# Minibinder variants against a DUF4376 domain-containing protein

The target was a DUF4376 domain-containing protein from Alphaproteobacteria.

Target sequence: MDEWVSFYNSQAEKRSKFTSNETLGIVSDSETIFTWTVGSQDQLAEHAEDPEVAANIARMNEQADVYEAREIQDSDGPGQYFGVWTFENETPQQWIDVWRSDEKRLSRNEVFAIVNDNSVAVLMEAFGTPADHAQHLERPEVKEHIERINEKAQVWKVDPLSFD

Starting binder: MKFVVTPKKNSRGKLYYQVELEFEKDDEEGRKLMRELLRLAGLEMVMKVRPSNKTRVKYRISLSEKRFEELKKKFPDYEIEIVN

Structure prediction before any mutation:
Amino acid sequence: MDEWVSFYNSQAEKRSKFTSNETLGIVSDSETIFTWTVGSQDQLAEHAEDPEVAANIARMNEQADVYEAREIQDSDGPGQYFGVWTFENETPQQWIDVWRSDEKRLSRNEVFAIVNDNSVAVLMEAFGTPADHAQHLERPEVKEHIERINEKAQVWKVDPLSFD
Amino acid sequence: MKFVVTPKKNSRGKLYYQVELEFEKDDEEGRKLMRELLRLAGLEMVMKVRPSNKTRVKYRISLSEKRFEELKKKFPDYEIEIVN
């Protein structure tokens, strides 16, 4: 894993020419999640053709799941989502523990990835309507927690039909 | 080489296709097909990656029916295996 992350970071300047909103999260010793917003599909393909990139994929025998994504501002109902939460006054593991302990939460099958000391990314299945999610945010304990840690989120829907 | 395709339904009950490409790490044709498959991913993407010590590379992408039809038109000579 450290070797893959080191290579990923070594290519940051190349990617900066055509990407934005990049996030890299560590799920485990053997799994990462990252996001890209690319300027064009041709630039993405050219990056994948880069000899150093291709050699690293081959050397590390990369196994990848790719999700098309669309950033959202409010819940778009049931489906698969990826989000990046940033917070204060809490460790990434404490944040994850609070999320998992909430029996009333409207998500399941979460994959948590630690981005840094103040941020966690989550790939998840959400259930419930937009109204259900709005009501979730009105729960007193949820509001108290969000305020206490100054929580902020950026969320994408990762549903293949969202983009047709 | 072939595309292994699993039809699926999204959260709204609509059909989409999970398309899988697997190839030996030294396979230049496999790498070319992977690059073309990634062109179908759109402009924003999330990638979940598991580096391994096995000899094969595997990519899996979820495509709408429209994008799956584009894949078939782009690669008419490649085998497509439908798996349920």

All structures and binding outcomes here were predicted by computation, and none was measured.

## The third strand and first helix

The first candidate, M45H/M47F, was a poorer predicted binder than the starting design. Both positions lay in the binder's third strand and kept their backbone hydrogen bonds to target Trp36 and Phe34. The rings added packing, His45 on target Val66 and Phe47 on target Trp36, but binder Leu38 lost Val66 and binder Lys14 lost target Leu161. Stiff rings may have fitted less well than flexible methionines, though neither mutation was tested alone.

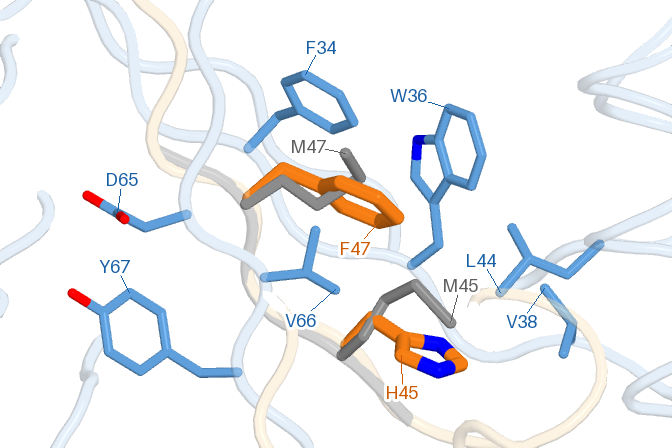
M45H/M47F near target Phe34, Trp36, Leu44 and Val66, with old side chains gray, new ones orange and target residues blue. Throughout, dashed lines are the polar contacts of just the one model drawn; the description keeps to bonds found in a majority of the models.

R39Y, in the binder's first helix, was predicted to diminish binding sharply. Arg39 had formed a salt bridge with target Asp42, which a neutral tyrosine could not replace. No reliable complex emerged, so the lost charge pair was only a plausible cause.

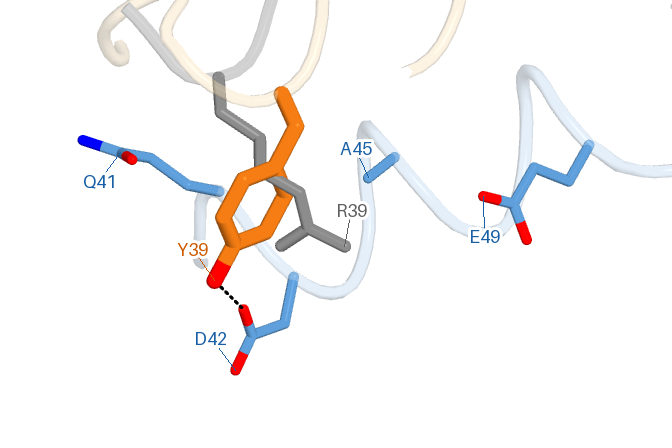
R39Y with target Gln41, Asp42, Ala45 and Glu49.

R12N/V49R was expected to reduce affinity greatly, and the binder could not be placed with confidence. Its loop residue Arg12 had sat near the like charge of target Lys157, while Val49, in the third strand, had packed on target Trp4 and Phe34. Any relief of repulsion may have been outweighed by directing a charge at those aromatics.

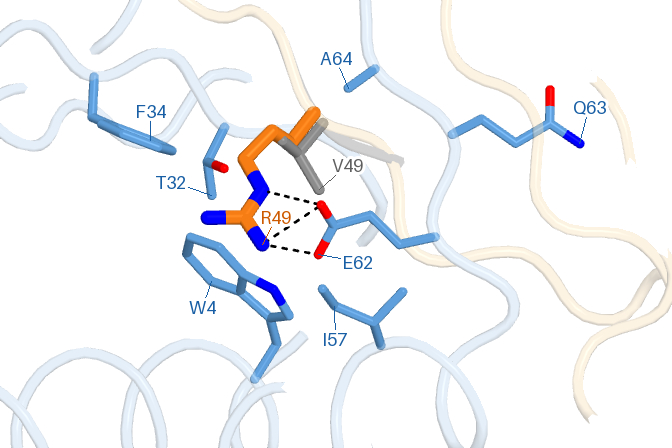
V49R with target Trp4, Thr32, Phe34 and Glu62.

## The fourth strand and the central strand pairing

With S64N, the design became a poorer predicted binder. Ser64, in the loop after the binder's fourth strand, had hydrogen-bonded to target Asp164, whereas asparagine only grazed target Leu161. Binder Lys14 also lost its packing on Leu161. The short hydroxyl side chain perhaps suited this spot better than an amide.

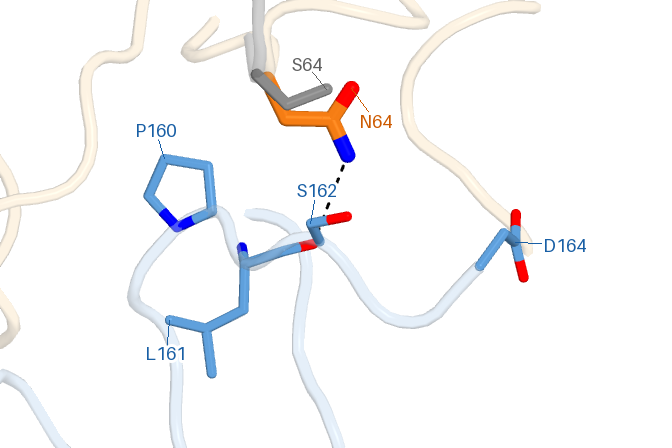
S64N with target Pro160, Leu161 and Asp164.

V46Y was a far poorer predicted binder. In the binder's third strand, Val46 had packed on target Thr35, Tyr67 and Phe82 and shared backbone hydrogen bonding with Tyr67. The variant gave no dependable model, but tyrosine was probably too bulky for a site that suited a compact, strand-favoring residue.

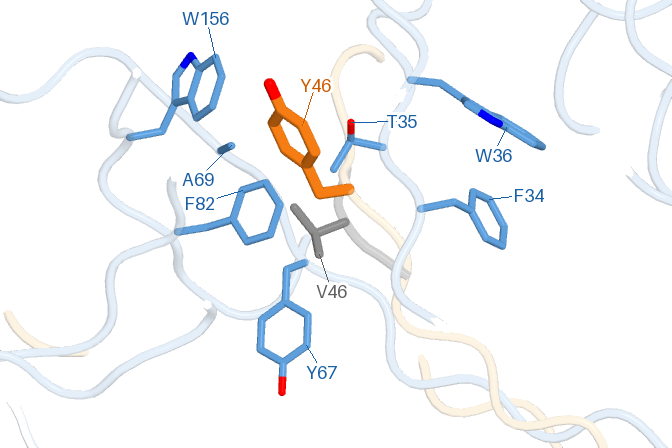
V46Y with target Thr35, Tyr67, Phe82 and Trp156.

A large drop in affinity was expected for L63F, whose binding arrangement remained uncertain. Leu63, in the binder's fourth strand, had only brushed target Pro160, so the interface contacts did not explain the result. The ring may have disturbed the binder's own fold.

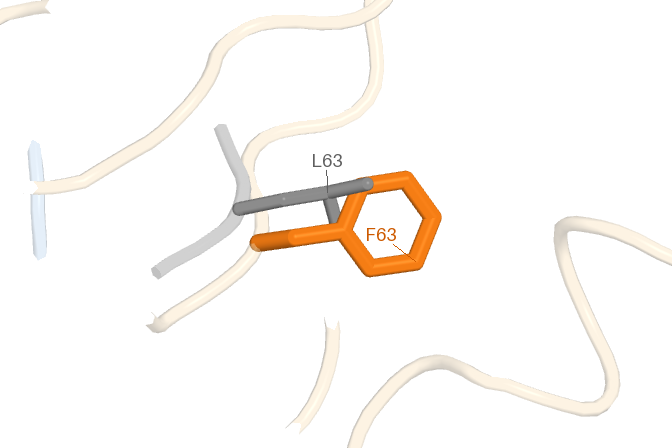
L63F, with no target residue close enough to be drawn.

R50M/K58R left predicted binding about the same. In the binder's third strand, Met50 gave up arginine's salt bridge to target Glu31 but packed on Glu31 and Gln63. In the fourth, Arg58 kept lysine's backbone bonds to target Glu62 and Ala64 and added a salt bridge to Asp65. The loss and gain may have offset each other, and the starting sequence remained the working design.

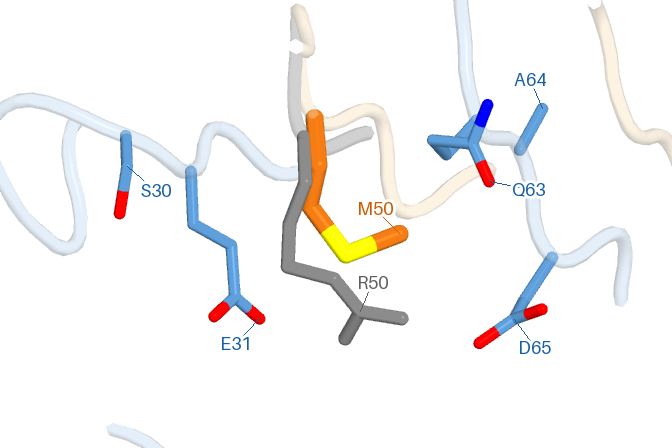
R50M with target Glu31, Gln63 and Asp65.

## The helix face and its neighboring strands

R35V/V49R was predicted to diminish binding severely and produced no credible complex. In the binder's first helix, Arg35 had packed against target Glu49 and formed a salt bridge with it. Valine offered neither the reach nor the charge, while the second mutation again removed a hydrophobic partner for target Trp4 and Phe34. Either could have been responsible.

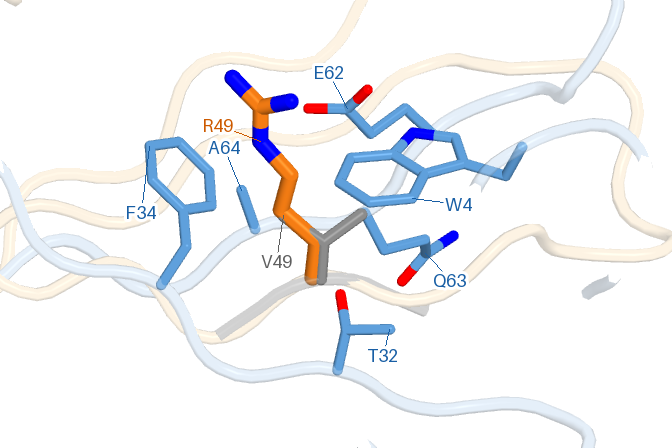
V49R with target Trp4, Phe34, Glu62 and Ala64.

R39K/V49L was also a much poorer predicted binder, with no trustworthy placement. Both mutations preserved the chemistry but altered the shape. The binder's lysine might have engaged target Asp42 less well than arginine, or its leucine might have fitted poorly against target Trp4 and Phe34. The pair did not separate these possibilities.

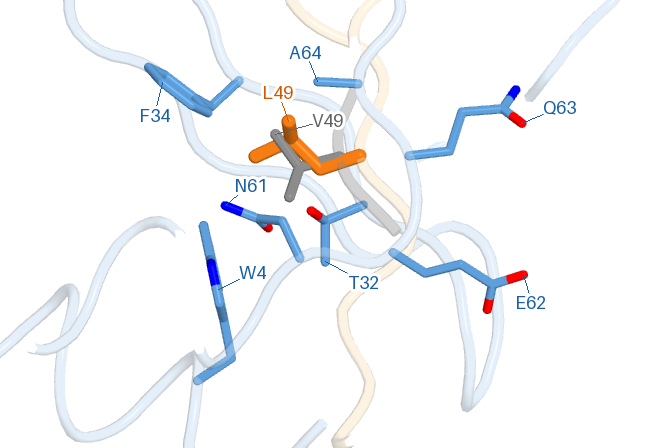
V49L with target Trp4, Thr32 and Phe34.

R31H/K58R was expected to enhance affinity greatly and became the working design. In the binder's first helix, Arg31 had made only marginal contact with target Ala54, whereas His31 packed on target Ala58. Arg58 again added the salt bridge to target Asp65. Binder Leu38 also moved from target Val66 to Leu44, suggesting that the helix had settled differently. Because K58R had earlier been part of a neutral pair, histidine was a tempting explanation, but neither mutation was isolated.

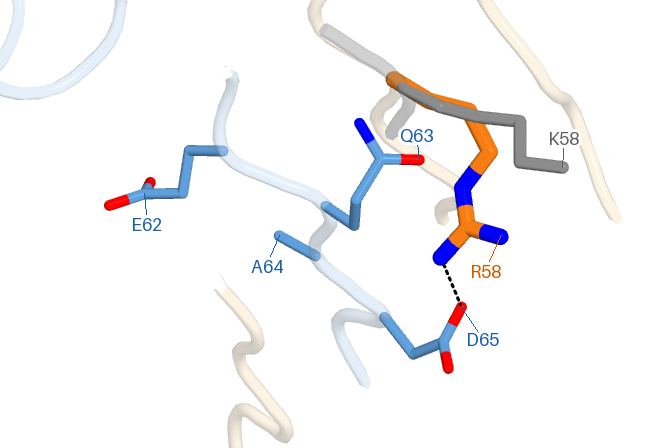
K58R with target Glu62, Gln63, Ala64 and Asp65.

On this new background, L38F was predicted to diminish binding substantially. Leu38, in the binder's first helix, had packed on target Leu44, and phenylalanine kept that contact while also reaching target Ala48. The extra contact did not explain the loss, though a rigid ring may have crowded the space between the helices.

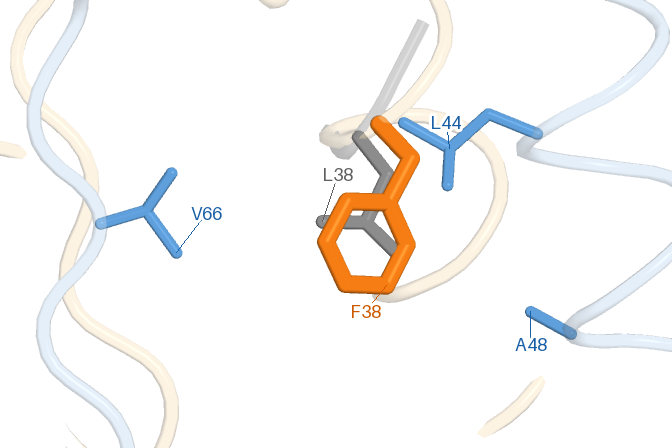
L38F with target Leu44, Ala48 and Val66.

V46M was expected to reduce affinity. The binder's methionine retained the backbone bonding to target Tyr67 and packing on Tyr67 and Phe82, and also touched target Ile33, Thr35 and Leu123. Nearby, binder Lys48 lost its packing on target Glu31. Together with V46Y, this suggested that a small, branched side chain supported the strand better than a longer one.

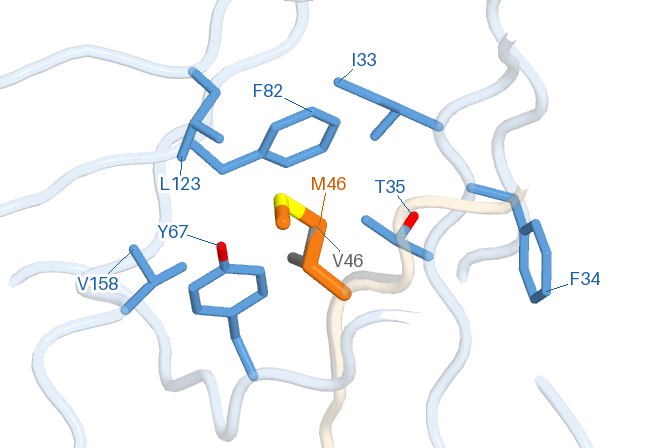
V46M with target Ile33, Thr35, Tyr67, Phe82 and Leu123.

R35Y made a far poorer predicted binder, for which no convincing complex was found. In the working design, the helical Arg35 had lain against target Ala48 and Glu49. Like valine before it, tyrosine lacked the flexible chain and positive charge that probably suited this acidic helix surface.

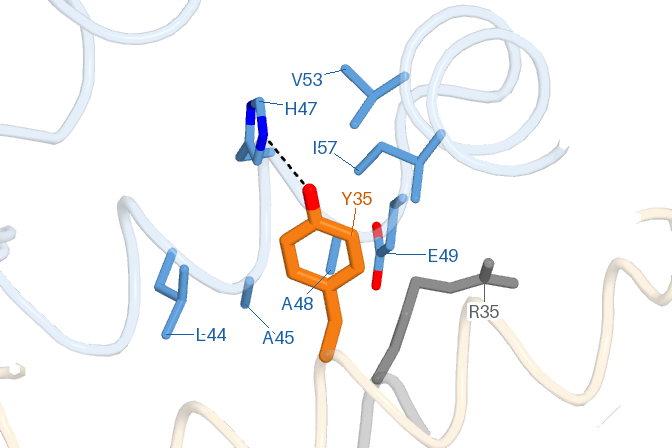
R35Y with target Ala45, Ala48 and Glu49.

## The far end of the third strand

P51K was predicted to boost binding and was carried into the working design. Binder Pro51 had packed on target Ser30 and Met60. Lys51 kept the Met60 contact and made a backbone hydrogen bond with Ser30. Proline has no backbone NH to donate, so replacing it probably let the strand pairing extend. The new charge formed no salt bridge.

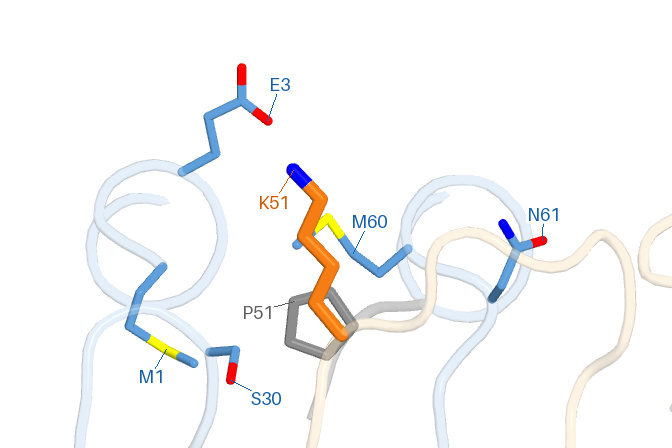
P51K with target Ser30, Met60 and Asn61.

For K48F/V49R, expected affinity was essentially unchanged, and the mutations were not kept. Binder Lys48 had formed a salt bridge with target Glu31, and Val49 had packed on target Trp4, Phe34 and Glu62. Now Phe48 packed on target Phe34, Trp36, Leu44 and Val66, much as Met47 had faced Phe34 and Val66. Arg49 took over the Glu31 salt bridge and lysine's backbone bond to target Asp65.

The strand had apparently slipped by one residue. Because side chains alternate faces along a strand, this turned the ring toward the hydrophobic patch and the charge toward the acid. That may explain why V49R was tolerated here, unlike in the earlier pairs, which left position 48 charged.

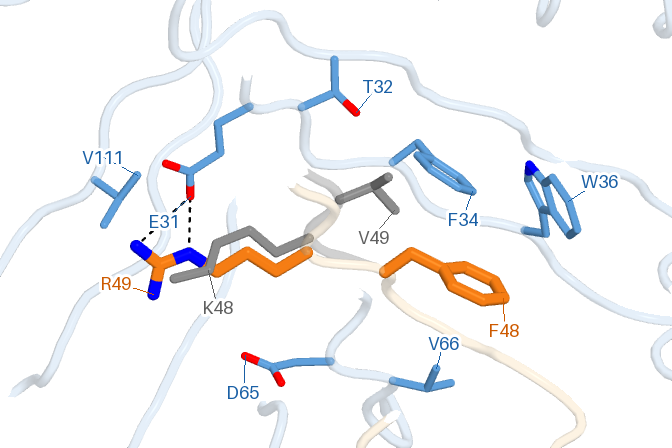
K48F/V49R with target Glu31, Phe34, Trp36, Asp65 and Val66.

## What the target wants from a binder

The best design carried R31H/P51K/K58R. It was a far better predicted binder than the start, with a confidently modelled interface.

Final binder: MKFVVTPKKNSRGKLYYQVELEFEKDDEEGHKLMRELLRLAGLEMVMKVRKSNKTRVRYRISLSEKRFEELKKKFPDYEIEIVN

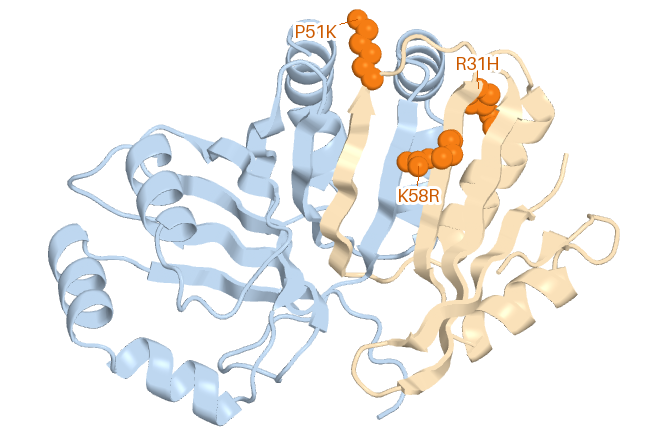
The final complex, with the target pale blue, the binder pale orange and side chains that differ from the start shown as orange spheres.

The predictions favored a binder built around backbone pairing. Its third strand, positions 44 to 51, bonded alternately to the target strands bearing Phe34 and Tyr67, while Arg58 and Arg60 of its fourth strand paired with target Glu62 to Val66. Along the third strand, they favored methionines at 45 and 47, compact valines at 46 and 49, a positive charge facing target Glu31, and a residue at 51 with a free backbone NH.

On the binder's helix, the models preferred Arg35 beside target Glu49, Leu38 against target Leu44 and Arg39 paired with target Asp42. His31 on target Ala58 and Arg58 at target Asp65 were favored as a pair, and serine was preferred to asparagine at binder position 64.

The predictions argued against aromatic replacements at binder positions 35, 38, 39, 46 and 63, against proline where the strand could keep pairing, and against aiming a charge at target Trp4 and Phe34. Larger side chains that touched more of the target often gave weaker predicted binding, so fit appeared to matter more than reach.